# Tuning a nanobody against a bacterial four helix bundle protein

The surface this nanobody covers on a bacterial four helix bundle protein spans neighboring helices and adjoining loops, mixing hydrophobic side chains with polar and charged ones.

Target sequence: MKRQSDENNPVLTKSYDFALKIIEVYKILSDNKEYVLSKQVLRSGTSIGANVEEGIGGHTLRDFAAKFSIAYKEARESKYWLRLLRDSNYLKPEIANTRINDCEELIRLIGAILRTTKQKIADEEKKKNTKNTE

Starting nanobody: QVKLQESGGGLVQPGGSLRLSCASSVPISSFFSMGWYRQAPGKQRELVAGINFLGFTKYADSVKGRFTISRDDAKNTVFLQMNSLTTEDTAVYYCNARDAGLDDGEQYWGQGTQVTVSS

The two are predicted to dock like this:
């Protein structure tokens, strides 16, 4: 019996799909001659998935945590830009609110991954200290 | 010491399936990641599939959709389900584990199990 969960990395899938949707937002804003905030949200929104990819490809707990911490910060920054674009009327609320919801889902998912990873780092630090005192 | 023991290799016809197992002498929850590598004669050892401590998986492009890695922490075992096998999959398959190191971690290797895909 095969379990699809081992091939299904939701944070990879969702962060990649979010990046594609942010590119669409960028195109909408460029068509409306917004060239400044659109570049900010493009950078931060596409960086989430890039850092998730790097973290999953790493080999140590600290490197994994470092990359996911960056992804977390980029997701929070992306939410800020989307709120500004909505509240300044550059982006229709229907589009902006959907992207903000997607971003909040990423924040929750990456946050949960970070909490688990930081707990494992703490556990490994305790093991190291116990071995040193024995 | 950490010991990894592969099993489940053998001879199979093209289109067939095999399931490899890698039993660990220590809890696999203590590893950062485990995985399967393979080496065909005259070629370099290559990653086939990996699974990390959170269950995130990765696959070589040549095996995506055909192979599935999984873990069973209660049995201290990692599995590789190999479907739709071709002669290009013929190799010695090695189990690998990487310790949960904060900044670096020791790697452990099994002795390997032969997989031969042949008519």

All structures and binding effects here come from computer models, with nothing measured. Numbering runs sequentially along each chain, not by an antibody scheme. Substitutions are always in the nanobody, and each mutant is built on and compared with the current lead, the best design so far.

## R98K/L102E

In CDR3, R98 rests against target H59, and L102 against target R62, I121, E124 and E125. The modelled interface deteriorates sharply. No reliable pose emerges, though a glutamate beside the target's glutamates could be repelled.

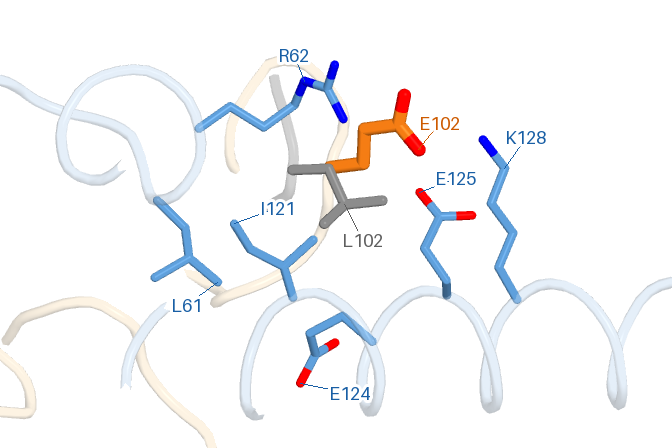
L102E, with the old side chain gray, the new orange, and target residues including R62, E124 and E125 blue. Dashes in these pictures mark polar contacts in a single prediction; a bond that most other predictions lack is treated as absent in the text.

## F32Q

F32 in CDR1 lies across target G58, H59, T60 and L61. With glutamine, predicted binding is greatly reduced. The nanobody's placement becomes uncertain, suggesting that an amide cannot replace the ring's broad nonpolar face.

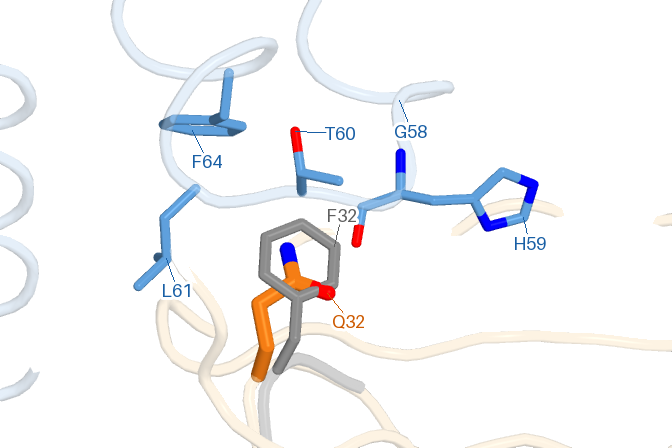
F32Q beside target G58, H59, T60 and L61.

## F32M/Y59W

F32 covers that same target loop, while Y59 in CDR2 grazes target D6. The pair is predicted to destabilize the complex. M32 reaches target T60, L61 and F64 but leaves G58 and H59, and W59 meets target S5. Poorer loop coverage may matter, though neither substitution is isolated.

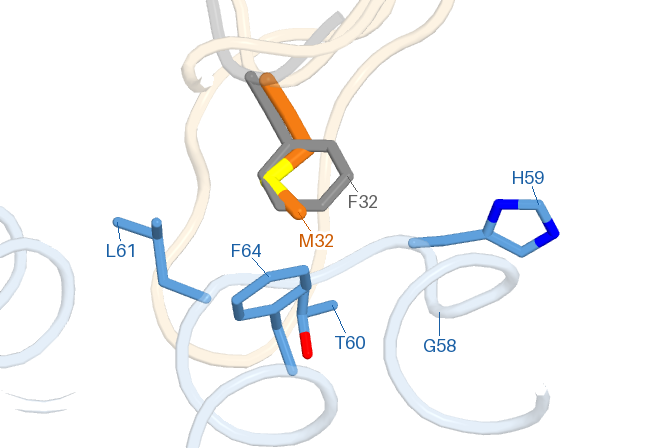
F32M with target G58 through L61 and F64.

## R98K/L102D

R98 contacts target H59, and L102 spans target R62, I121, E124 and E125. Predicted binding is much reduced. K98 keeps its partner. D102 forms a salt bridge with target R62 but loses I121 and sits near E125, so repulsion and lost packing may outweigh the bridge.

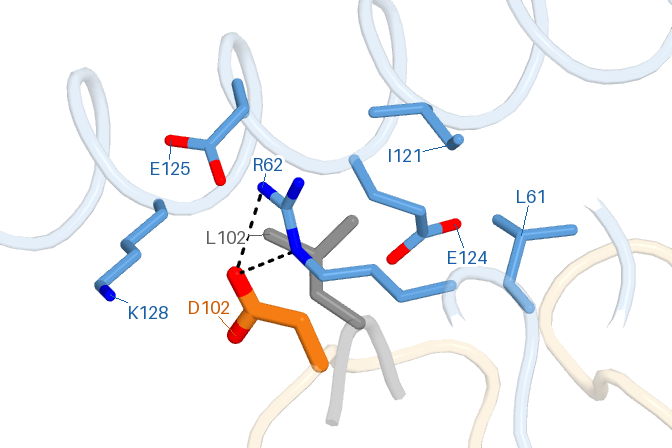
L102D among target R62, I121, E124 and E125.

## L102I

Besides its side-chain contacts, L102 shares a backbone hydrogen bond with target R62. With isoleucine the modelled interface improves, and this mutant becomes the current lead. I102 keeps the same partners, so the contacts do not explain the gain.

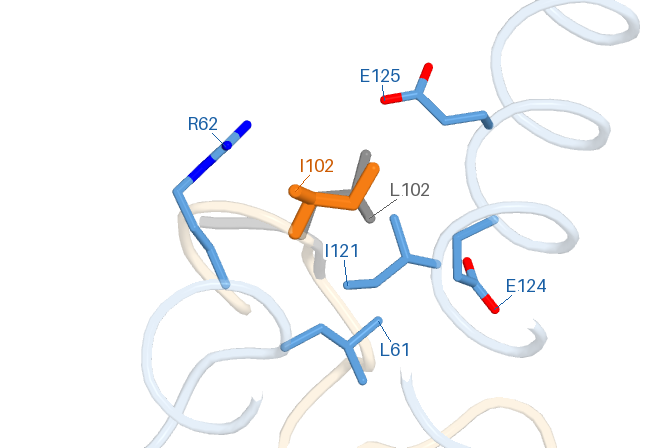
L102I beside target R62, I121, E124 and E125.

## F32N/F56Y

F32 now touches target F64 as well as the loop, and F56 in CDR2 nestles among target N9, V11, I56, F64 and I113. This mutant is predicted to destabilize the complex severely. It has no dependable pose; added polarity at either packing site could be responsible.

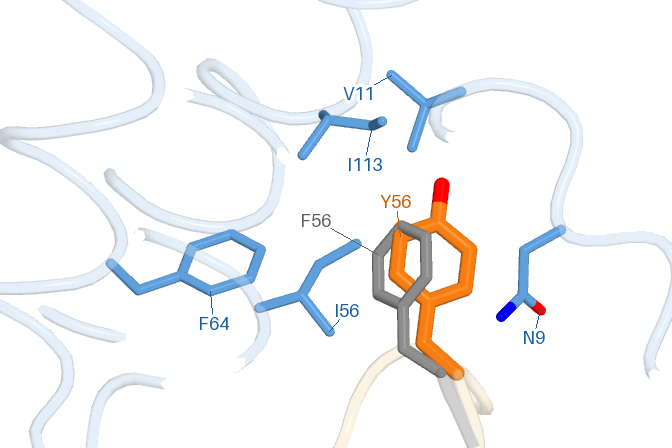
F56Y among target N9, V11, I56, F64 and I113.

## F32A/N52L/L54G

F32 covers the target loop. In CDR2, N52 brushes target F64, and L54 leans on target F64 and T116. The modelled interface deteriorates badly, leaving no trustworthy arrangement. Shrinking positions 32 and 54 plausibly removes too much hydrophobic surface.

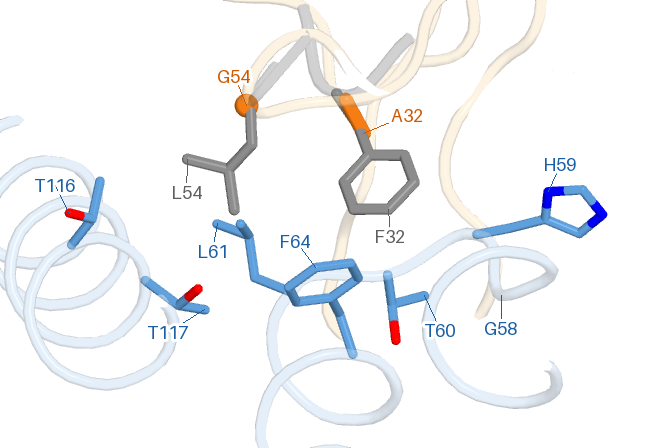
F32A and L54G laid onto the earlier design's pose, near target L61, F64 and T116.

## F32L/R98K/A100F

F32 and R98 both meet the loop at target H59, while A100 in CDR3 skims target L61, K120 and E124. Predicted binding is sharply reduced. The pose is unresolved, and loss of the F32 ring is only one possible cause.

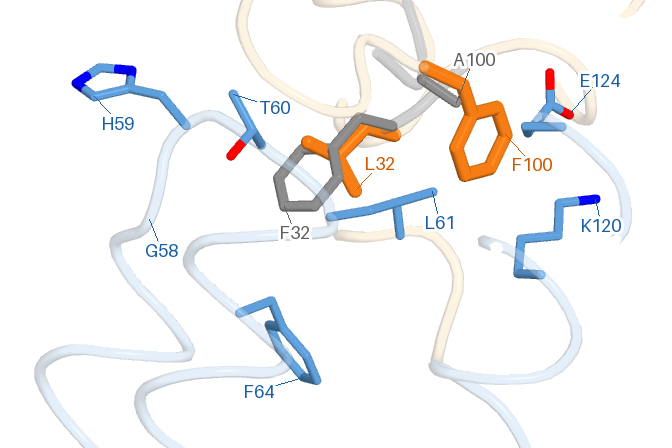
F32L and A100F with target H59, L61, K120 and E124.

## F31L/L54Y/G55T

F31 has no lasting target contact, L54 touches target F64 and T116, and G55 grazes target N9. Together the substitutions are predicted to stabilize the complex, and all join the current lead.

Y54 lies against target I113 and T116, and the nanobody's F56 gains target F68. L31 only brushes target K120, and T55 target N8 and N9. Tyrosine's flat ring may suit the helix surface, but the credit belongs to the set.

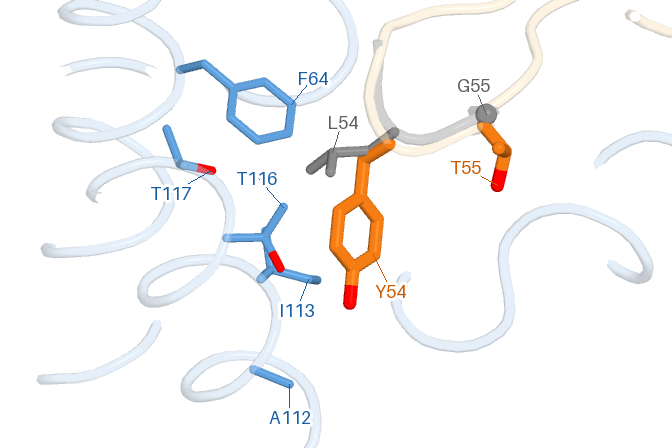
L54Y and G55T with target F64, I113 and T116.

## L31K/F32L/A100F

L31 skims target K120, F32 covers the target loop and F64, and A100 now rests on target E124. The modelled interface deteriorates greatly, with no settled pose. F32L/A100F has now fared poorly with different companions, which casts suspicion on that pair.

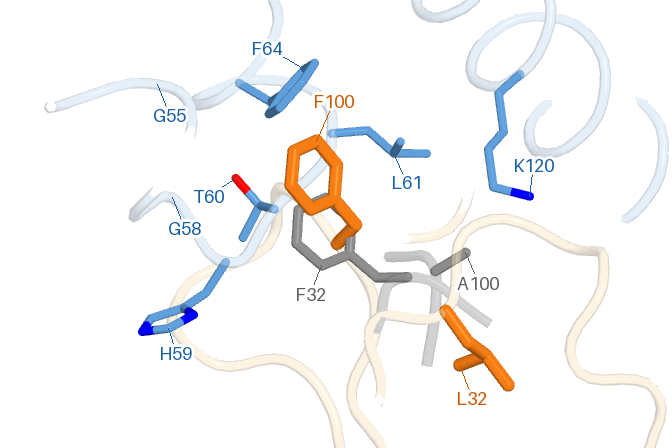
F32L and A100F overlaid on the earlier design's pose, near target H59, L61, F64 and K120.

## S29T/N52S

The backbone of S29 in CDR1 hydrogen-bonds to target K120, and N52 lightly touches target F64. Predicted binding is strongly reduced.

T29 keeps the bond, while S52 has no steady partner. The nanobody's Y54 takes over target F64 and T117 from its neighbor F53, and A100 loses target E124. These small substitutions may therefore act by disturbing the packing around them.

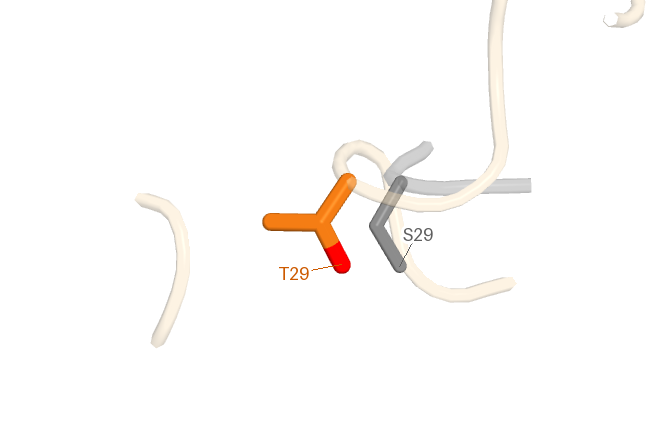
S29T, with no target residue close enough to draw.

## F56L/I102S

F56 sits among target N9, V11, I56, F64, F68 and I113, and I102 against target R62, I121, E124 and E125. Predicted binding is improved, so both substitutions enter the current lead.

L56 retains only target N9, I56 and F64, and S102 just grazes target T60. The nanobody's G101 trades its backbone hydrogen bond with target L61 for one with K128, and D103 leaves target R62. CDR3 may settle differently, but these mostly lost contacts do not explain the gain.

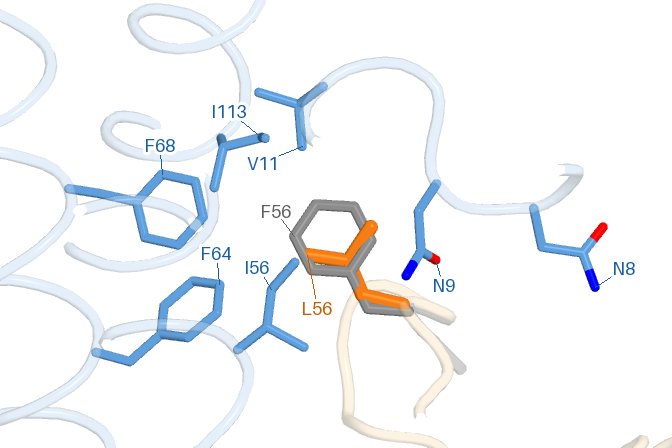
F56L among target N9, V11, I56, F64, F68 and I113.

## R98K/A100F/G101T

R98 touches target H59, A100 meets target E124, and G101 bonds to target K128. The modelled interface deteriorates.

K98 hydrogen-bonds to the backbone of target H59, F100 contacts target L61, K120 and E124, and T101 contacts target E124 and K128. However, the nanobody's F32 loses target G58 and H59, and its F53 loses target L61. A bulkier CDR3 may gain contacts at these rings' expense.

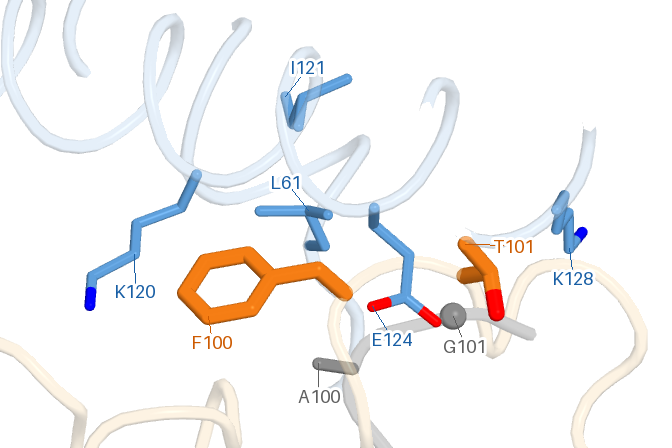
A100F and G101T beside target L61, K120, E124 and K128.

## F32L/Y54R/G101L

F32 covers the target loop, Y54 lies on target I113 and T116, and G101 bonds to target K128. The combination is predicted to destabilize the complex greatly. Without a credible pose the cause is unclear, though removing both rings probably costs packing.

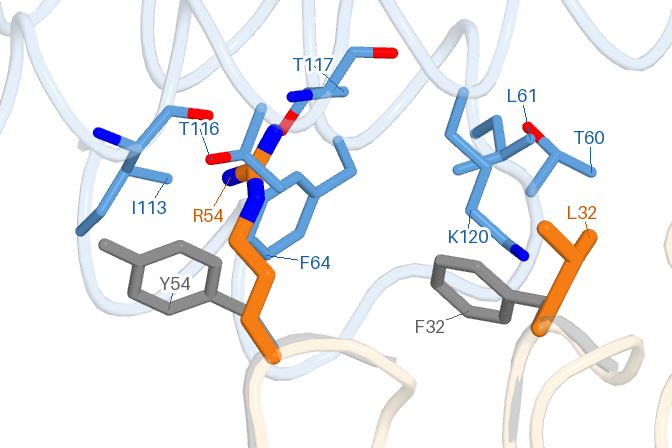
F32L and Y54R placed on the earlier design's pose, near target L61, F64, I113 and T116.

## N52Q/Y59E

N52 only brushes target F64, and Y59 has no consistent target partner. Predicted binding is heavily reduced, and the pose is uncertain. The old contacts offer little explanation; N52 might help shape CDR2, but it is never changed alone.

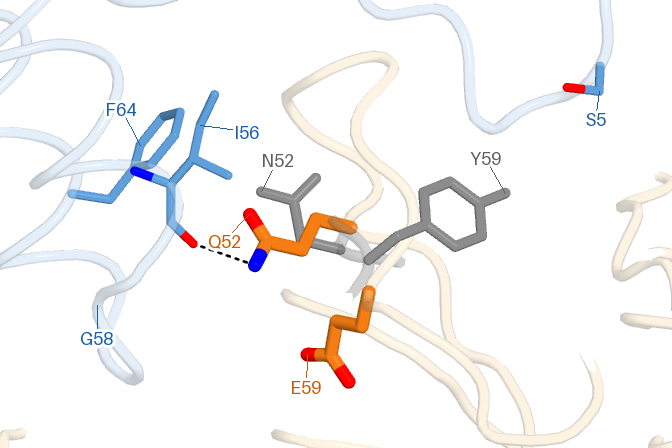
N52Q and Y59E with target S5, I56, G58 and F64.

## F53Y/Y59L

F53 fits among target L61, F64, T117 and K120, while Y59 makes no steady contact. Here the modelled interface deteriorates steeply.

Y53 keeps those partners and hydrogen-bonds to target T117, L59 stays unengaged, and the nanobody's F32 loses target G58. Burying a hydroxyl may cost more than its bond returns, though Y59L could also contribute.

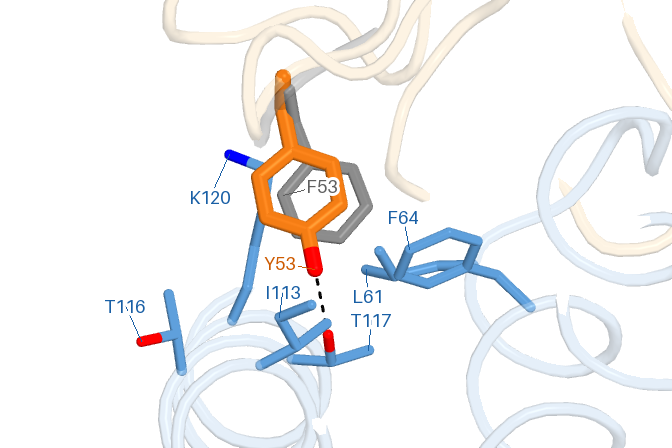
F53Y among target L61, F64, T117 and K120.

## What this target wants from a binder

The best design carries F31L/L54Y/G55T/F56L/I102S, with position 102 passing from leucine through isoleucine to serine. Its modelled pose is confident, and predicted binding is greatly improved over the start.

Final nanobody: QVKLQESGGGLVQPGGSLRLSCASSVPISSLFSMGWYRQAPGKQRELVAGINFYTLTKYADSVKGRFTISRDDAKNTVFLQMNSLTTEDTAVYYCNARDAGSDDGEQYWGQGTQVTVSS

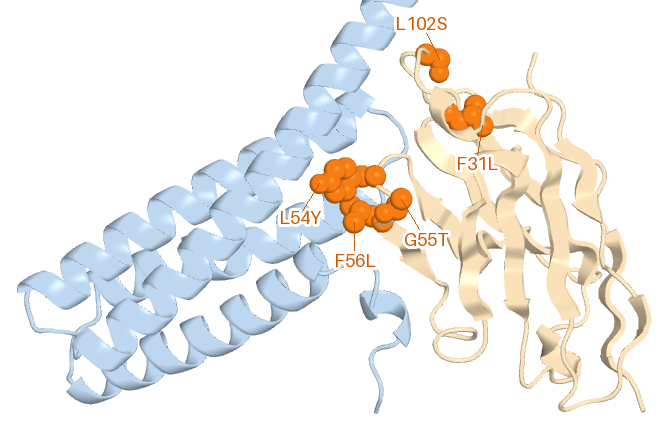
The final complex, with the target pale blue, the nanobody pale orange and side chains that differ from the start as orange spheres.

The predictions favor aromatic and hydrophobic packing from CDR1 and CDR2. The nanobody's F32 covers target G58 through L61, and its F53 bridges target L61, F64, T117 and K120. Beside them, Y54 lies on target I113 and T116, and L56 on target N9, I56 and F64. Backbone hydrogen bonds from nanobody S29, T57 and G101 reach target K120, N9 and K128, respectively.

In CDR3, the predictions favor arginine at 98, small residues at 100 and 101, and an uncharged residue at 102. They argue against acidic side chains at 102, replacing N52 or adding a hydroxyl to F53, although most of this evidence comes from combined substitutions. The most consistent lesson is to keep phenylalanine at 32, since every mutant that replaces it has reduced predicted binding.